The starting design was a helical, 94-residue minibinder directed at a DNA-binding transcriptional regulator of the MarR family.

Target sequence: MPDEMALLVADVFEAAGLLRRSGEAIAATEGQTQARWQLLSVVSEESLTVAQAARRLGIARQGVQRVANDLVREDLAAFRPNPDHRGSPLLALTPHGHLVLDRITVRAADVHRELTADIPAEEIARARALLHRVIEQVHRHEADGRTPPG

Starting design: DEDEDEDEDQKDLARFLRQMAALFKNMAQAEWGEPPEDFEKIFKDVEKKIKKIKDPELRRQLKRVLRVFKEAYKDYLEDEFDDDDDDRRRRRRR

Computed backbone of the complex, before any changes:
């Protein structure tokens, strides 16, 4: 018989797959992709080099560069001089990029409201707290496994 | 005995989880570039791992998970990367 943790892991993978499909559909309402939405989001908080954005997203640098180039071609983002490092320009959103991101964000809020209409907000918060605890336990387990046994 | 059965299921679950993590990473990479050419091999390998799971409830749930991922990858698996215009091909890759 499987333990409840095994079932939870399976639930997490299933939810991740479904939510990725949902995010793709949301971004498509503005002619974008989920990858473009993610890059717009992370750069909207602060201008970043492609390498910095790739680290934050957990995505290979070359893939982020391709998406960044697409955003620049469509005037959703632009590269700016980097005062800290001339060879690594900063990617920043244009005013049009901010507008597109705002529209996607509004649509996402509408979809999320529909998805959770019958779920109390405190249950969502409890689920998040549980997942954070699981994440911390996984980190702790990995750190113990990297410690030399002697 | 029951301890030996649990040990085998834990090993099979661990293998499944590694394959699902690889598939998730490949899906993320496909969203940011071209998908790996061996997506179908990964899906076939995952199906084999699921068949080895002895607990029928877990096996059924993992089949649902795989179906969700197959649907998410459907456009990438059917997409011909030989499109007339490069810009439209990049946008269709999402």
């Amino acid at each position: 018989m499987p333990d409840e943790m095994a079932l939870l892991v399976a639930d997490v993978f299933e939810a991740a797959g479904l939510l990725r499909r949902s995010g793709e559909a949301i971004a498509a309402t503005e002619g974008q992709t989920q990858a473009r939405w993610q890059l717009l989001s992370v750069v909207s908080e602060e201008s970043l080099t492609v390498a910095q954005a790739a680290r934050r997203l957990g995505i290979a640098r070359q893939g982020v560069q391709r998406v960044a180039n697409d955003l620049v071609r469509e005037d959703l983002a632009a590269f700016r001089p980097n005062p800290d490092h001339r060879g690594s320009p900063l990617l920043a959103l244009t005013p049009h990029g901010h507008l597109v991101l705002d529209r996607i964000t509004v649509r996402a809020a509408d979809v999320h409201r529909e998805l959770t209409a019958d779920i109390p907000a405190e249950e969502i918060a409890r689920a998040r707290a549980l997942l954070h605890r699981v994440i911390e336990q996984v980190h702790r387990h990995e750190a113990d496994g990297r410690t030399p046994p002697g | 005995d029951e301890d030996e059965d649990e040990d085998e299921d834990q090993k099979d679950l661990a293998r499944f989880l590694r394959q699902m993590a690889a598939l998730f990473k490949n899906m993320a990479q496909a969203e940011w570039g071209e998908p790996p050419e061996d997506f179908e091999k990964i899906f076939k390998d995952v199906e084999k791992k699921i068949k080895k799971i002895k607990d029928p409830e877990l096996r059924r749930q993992l089949k649902r998970v795989l179906r969700v991922f197959k649907e998410a990858y459907k456009d990438y698996l059917e997409d011909e990367f030989d499109d007339d215009d490069d810009d439209r091909r990049r946008r269709r890759r999402r």

All structures and binding changes described here were computed, and none was measured experimentally.

Binder helix 1 laid L13, L17, M20, F24 and M27 along target A6, V9, F13, A16 and R20. Binder E31 formed a salt bridge with target R20, and binder W32 occupied a largely hydrophobic pocket lined by target A35, Q38, L39, L57, I59, G63, V64 and V67. Binder helix 3 covered the target from A10 to R21, while binder D55 and L58 rested against target P2.

## Variant 1

D55L + D87Q ranked about level with the starting design, which remained the incumbent. In a binder loop, D55 had rested on target P2, whereas leucine only grazed target M1. Position 87, in helix 4, made no stable contact with either side chain.

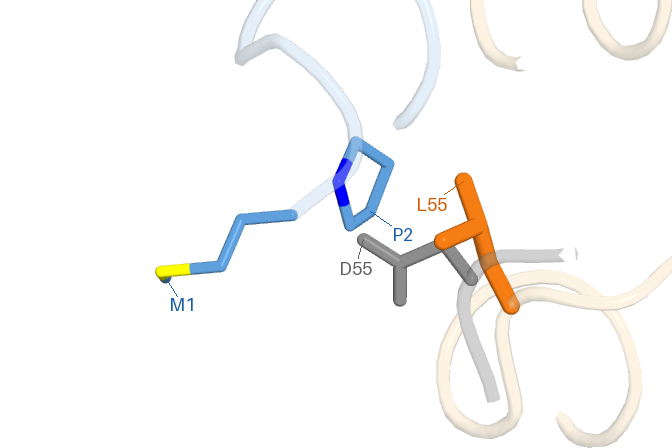
D55L near target M1 and P2, with the old side chain in gray, the new one in orange and target residues in blue. Dashes in these pictures mark polar contacts in a single prediction; a bond that most other predictions lack is treated as absent in the text.

## Variant 2

A21L + R90K left the ranking essentially unchanged and was not kept. In helix 1, leucine packed against target F13, which alanine had only brushed, but the added hydrophobic contact brought no evident benefit. Binder position 90 stayed out of the interface.

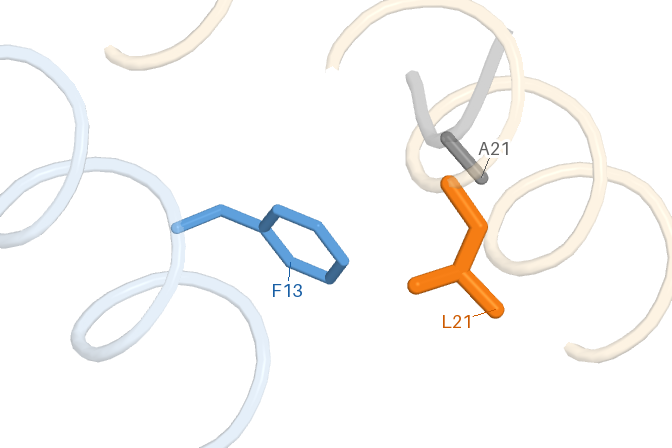
A21L beside target F13.

## Variant 3

R18D + W32F + D79R ranked higher and became the incumbent. Phenylalanine occupied the tryptophan's pocket, losing target Q38 and L39 but adding a backbone hydrogen bond with target R66. In helix 3, the previously unengaged position 79 gained a salt bridge to target E24. Binder Q29 also picked up target I59 and A60, while binder position 18 made no lasting contact. Charge pairing or the altered pocket fit may have helped, but their effects were not separated.

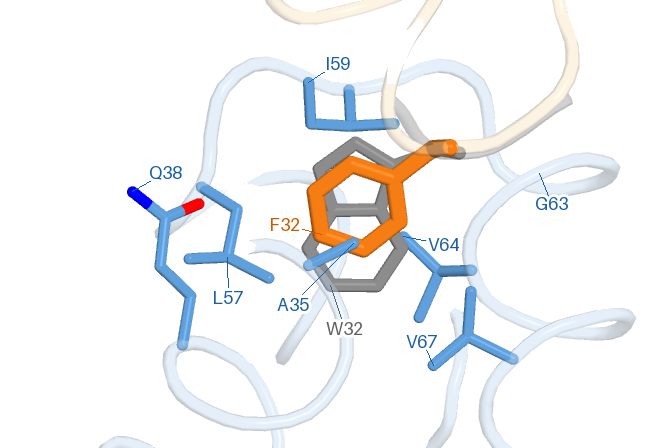
W32F among target A35, Q38, L57, I59, G63, V64 and V67.

## Variant 4

A21Y + D55M + A72Y was expected to be a weaker binder than the incumbent and was dropped. Binder Y21 lost the contact that alanine now made with target F13, and M55 remained peripheral. In helix 3, Y72 kept alanine's contact with target R21, reached target R20 and hydrogen-bonded to target E24. Despite these additions, one or both tyrosines may have been too bulky for sites that had held alanine.

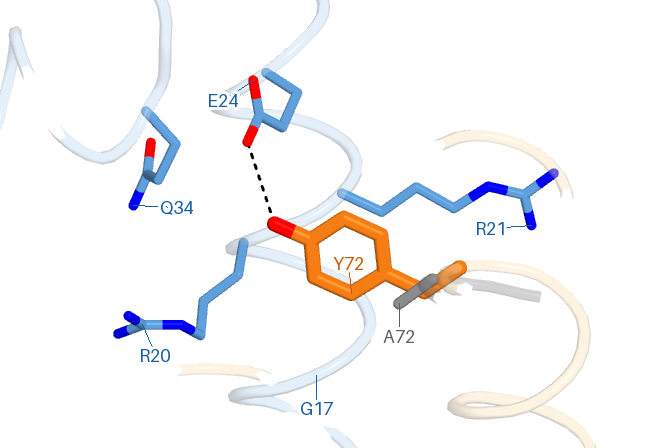
A72Y with target G17, R20, R21, E24 and Q34.

## Variant 5

With E34I + K49I, the design ranked higher, and both replacements were carried forward. Binder loop residue E34 had contacted target Q62 and G63 and paired with target R66. Isoleucine gave up that salt bridge and lay against target A60 and G63, a small nonpolar patch that plausibly suited it. Position 49, in helix 2, had no stable target contact, although an indirect contribution could not be excluded.

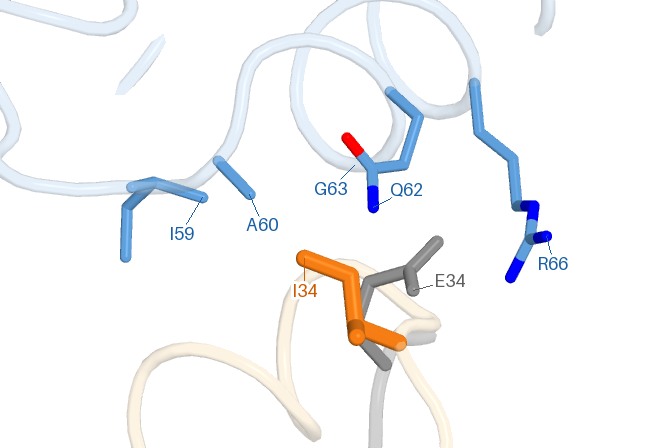
E34I near target I59, A60, Q62, G63 and R66.

## Variant 6

L17F + F32M ranked far lower, so the incumbent stood. Binder F17 kept target V9, A10 and F13 but lost A6, and M32 no longer reached target L57 or V64. A flexible methionine probably filled the pocket less well than an aromatic ring, though the larger residue at position 17 may have shared responsibility.

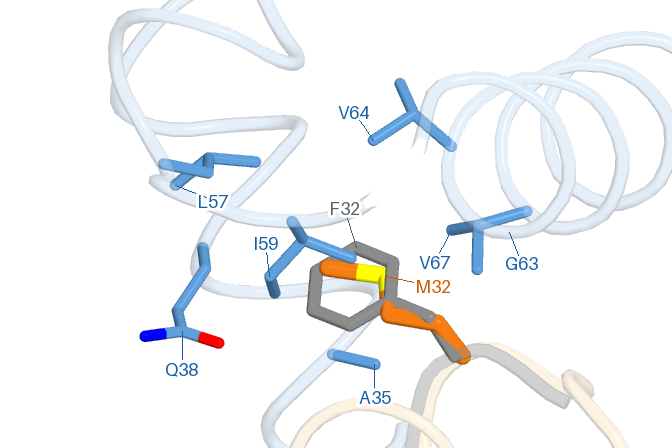
F32M among target A35, L57, I59, G63, V64 and V67.

## Variant 7

E6S + Q10D + F32W was expected to bind about as well as the incumbent and was not adopted. Binder S6 preserved a hydrogen bond to the backbone of target M1, and position 10 stayed marginal. Tryptophan regained target L39 and Q38, hydrogen-bonding to the latter, while binder Q29 lost its hold on the target loop from G58 to A60. The pocket appeared to accept either aromatic residue.

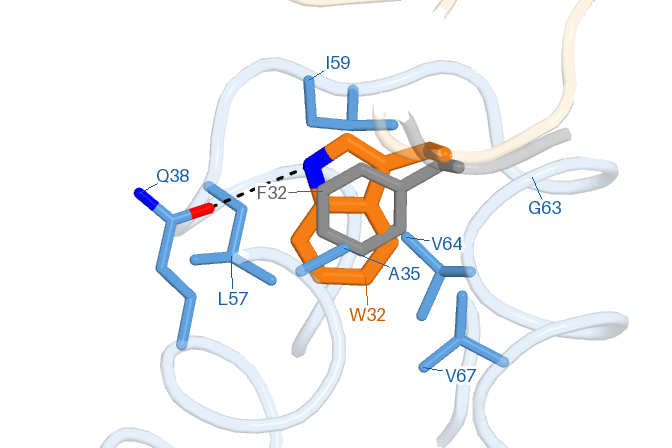
F32W among target A35, Q38, L57, I59, V64 and V67.

## Variant 8

A21F + V68R was expected to be a much weaker binder and was discarded. In helix 3, valine had covered target E14, G17 and L18. Arginine formed a salt bridge with E14 but left the other two, and the charge pair may not have repaid the lost nonpolar packing. Binder F21 touched target F13 as alanine had, although crowding by its ring was another possible cause.

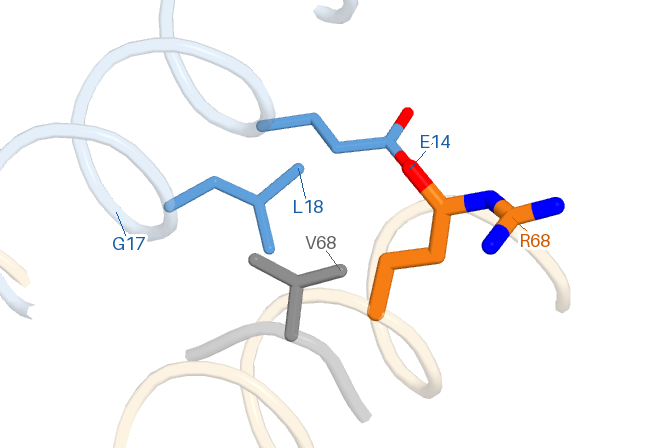
V68R beside target E14, G17 and L18.

## Variant 9

A14L + D75F ranked above the incumbent and replaced it. Neither original residue had made a stable target contact. Binder L14 now brushed target A6, and F75, in helix 3, lay against target E24. Removing a negative charge near that glutamate while adding packing surface may have helped. New hydrogen bonds also joined binder Q10 to the backbone of target D3 and binder E31 to target Q38, so the gain had no single clear source.

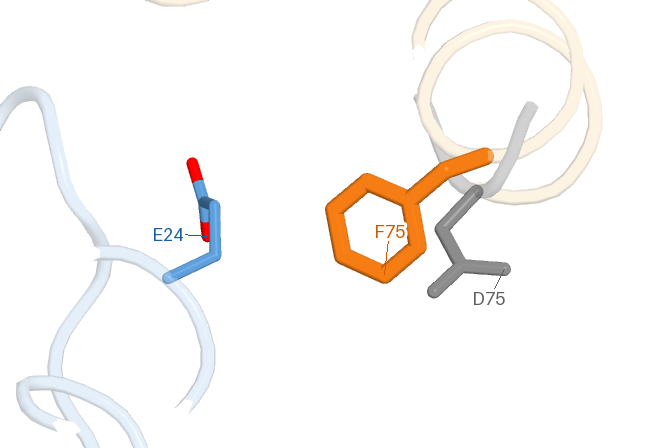
D75F beside target E24.

## Variant 10

Q10W + E31D made no appreciable difference to the ranking and was set aside. Binder W10 exchanged the hydrogen bond to target D3 for packing against target P2, D3 and A6. The shorter D31 kept the salt bridge to target R20 and was no longer near the like charge of target E24, but lost the bond to target Q38. Binder F75 lost its packing against target E24, and Y76 its hydrogen bond there. Gains and losses may have cancelled.

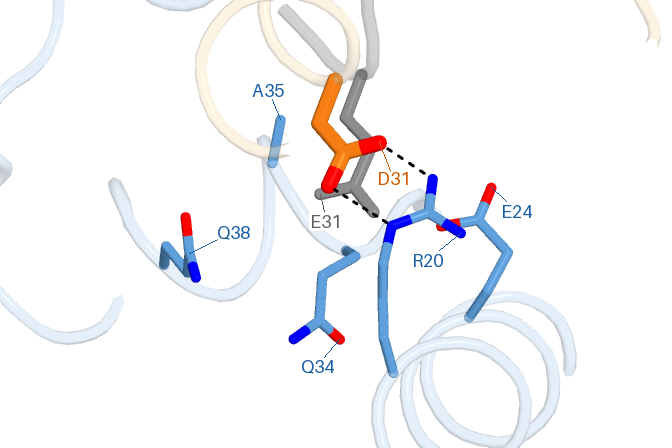
E31D with target R20, E24, Q34, A35 and Q38.

## Variant 11

F24M + I42L ranked alongside the incumbent, which was retained. In helix 1, methionine lay against target F13 as phenylalanine had, suggesting that this hydrophobic contact did not require a ring. Position 42, in helix 2, remained outside the interface.

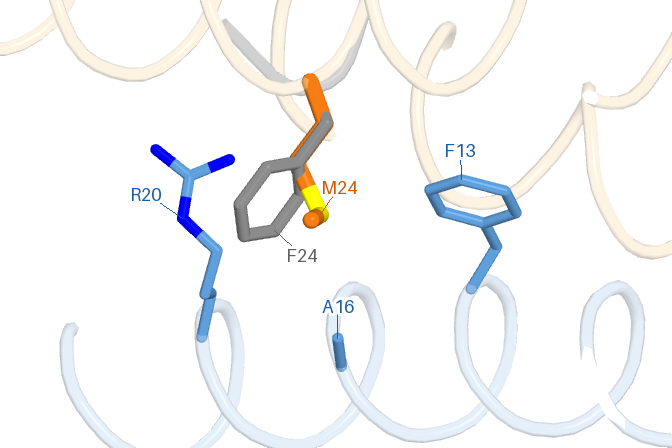
F24M near target F13, A16 and R20.

## Variant 12

L17N + A72N was expected to be a stronger binder and became the incumbent. Binder L17 had touched target A6, V9, A10 and F13; asparagine kept V9 and hydrogen-bonded to the backbone of A6. Binder A72 had by now no stable contact, whereas N72 bonded to the backbone of target G17. Small target residues leave the main chain accessible, which may explain why short amides suited these sites. Neither replacement was tested alone.

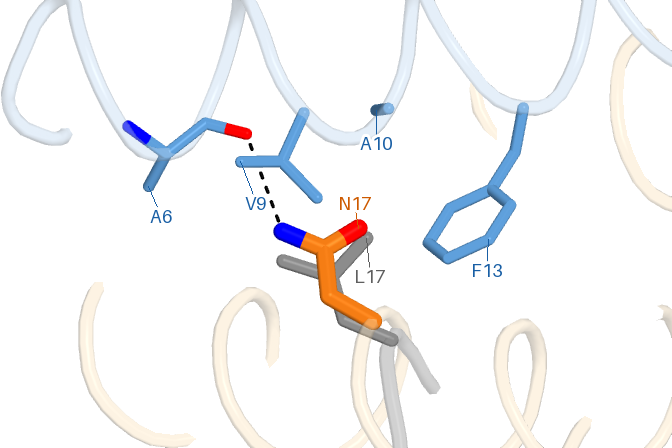
L17N with target A6, V9, A10 and F13.

## Variant 13

After N17V + F32V + F75K, the design ranked far lower and was rejected. Binder V17 could not form the side-chain hydrogen bond to target A6 and touched only target F13. The small V32 lost target Q38, L57 and V64, and K75 made no lasting contact with target E24 despite its opposite charge. An underfilled pocket would agree with variant 6, but position 17 changed in both variants.

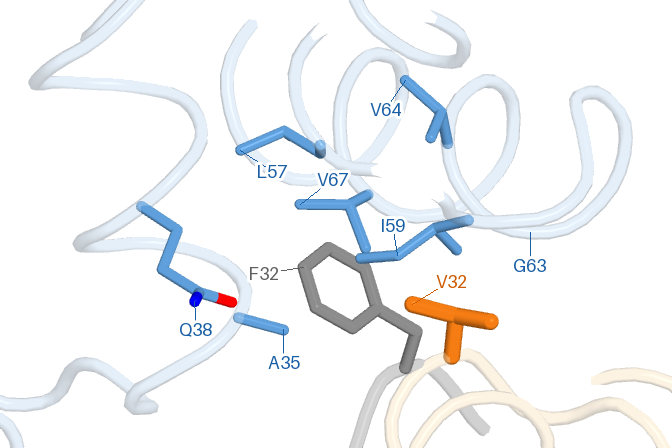
F32V among target A35, Q38, L57, I59, V64 and V67.

## Variant 14

M27A + E31I + Y76F ranked lower and was not carried forward. Binder A27 retained little of methionine's contact with target R20, and I31 traded the salt bridge to that arginine for packing against target R20, Q34 and A35. Lacking the hydroxyl, binder F76 lost the hydrogen bond to target E24 and only skimmed the surface. This charged patch probably preferred polar partners, although the lost methionine packing could also have mattered.

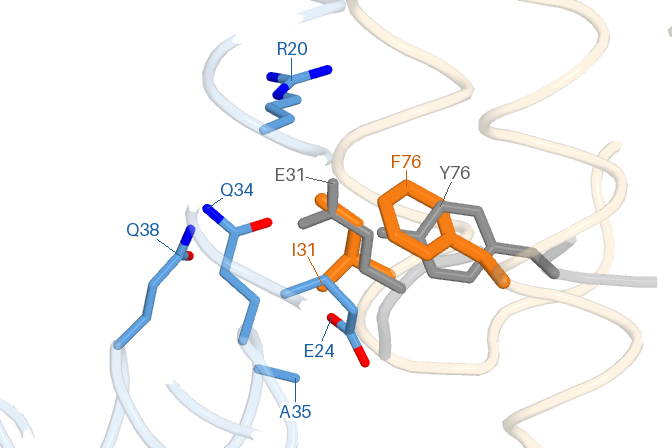
E31I + Y76F with target R20, E24, Q34, A35 and Q38.

## Variant 15

D3E + R91P ranked about the same as the incumbent, which stayed in place. Both positions lay near the binder's ends and made no stable target contact before or after, consistent with the neutral result.

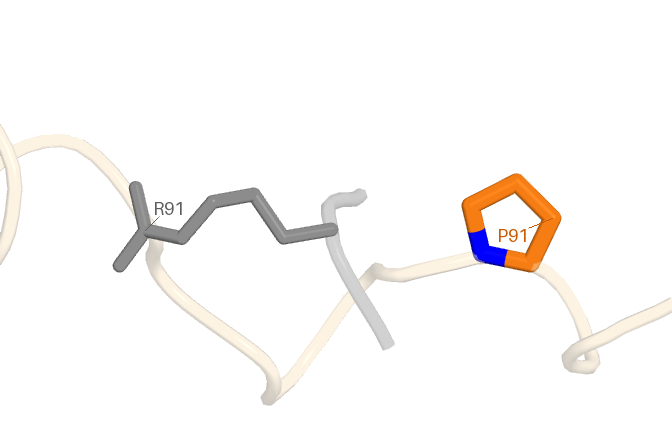
R91P, with the old binder superimposed on the new pose and no target residue near enough to be drawn.

## Final design and target preferences

The best design was variant 12, carrying A14L + L17N + R18D + W32F + E34I + K49I + A72N + D75F + D79R. It ranked far higher than the starting design, and its interface was predicted with confidence.

Final sequence: DEDEDEDEDQKDLLRFNDQMAALFKNMAQAEFGIPPEDFEKIFKDVEKIIKKIKDPELRRQLKRVLRVFKENYKFYLEREFDDDDDDRRRRRRR

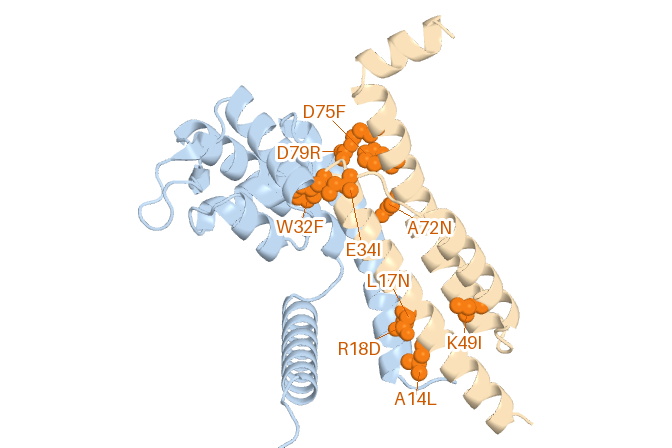
The final complex, with the target in pale blue, the binder in pale orange and side chains that differ from the start as orange spheres.

The predictions favored an aromatic residue, phenylalanine or tryptophan, at binder position 32, filling the pocket around target L57, I59, V64 and V67, with isoleucine nearby at position 34. Hydrophobic binder residues at 13, 20, 24, 27, 68 and 69 covered the target helix from A6 to R20, and asparagines at 17 and 72 bonded to its backbone. Around the charged target residues, the favored design paired an acid at 31 with target R20, R64 with target E14, and E71 with target R21, and placed F75, Y76 and R79 against target E24.

The predictions disfavored variants with methionine or valine at binder position 32, aromatic rings at 17, 21 or 72, or arginine at 68, as well as the combined loss of binder M27, E31 and Y76. Replacements in helix 4 brought no apparent benefit. Because every variant combined replacements, these preferences at individual positions remained inferences.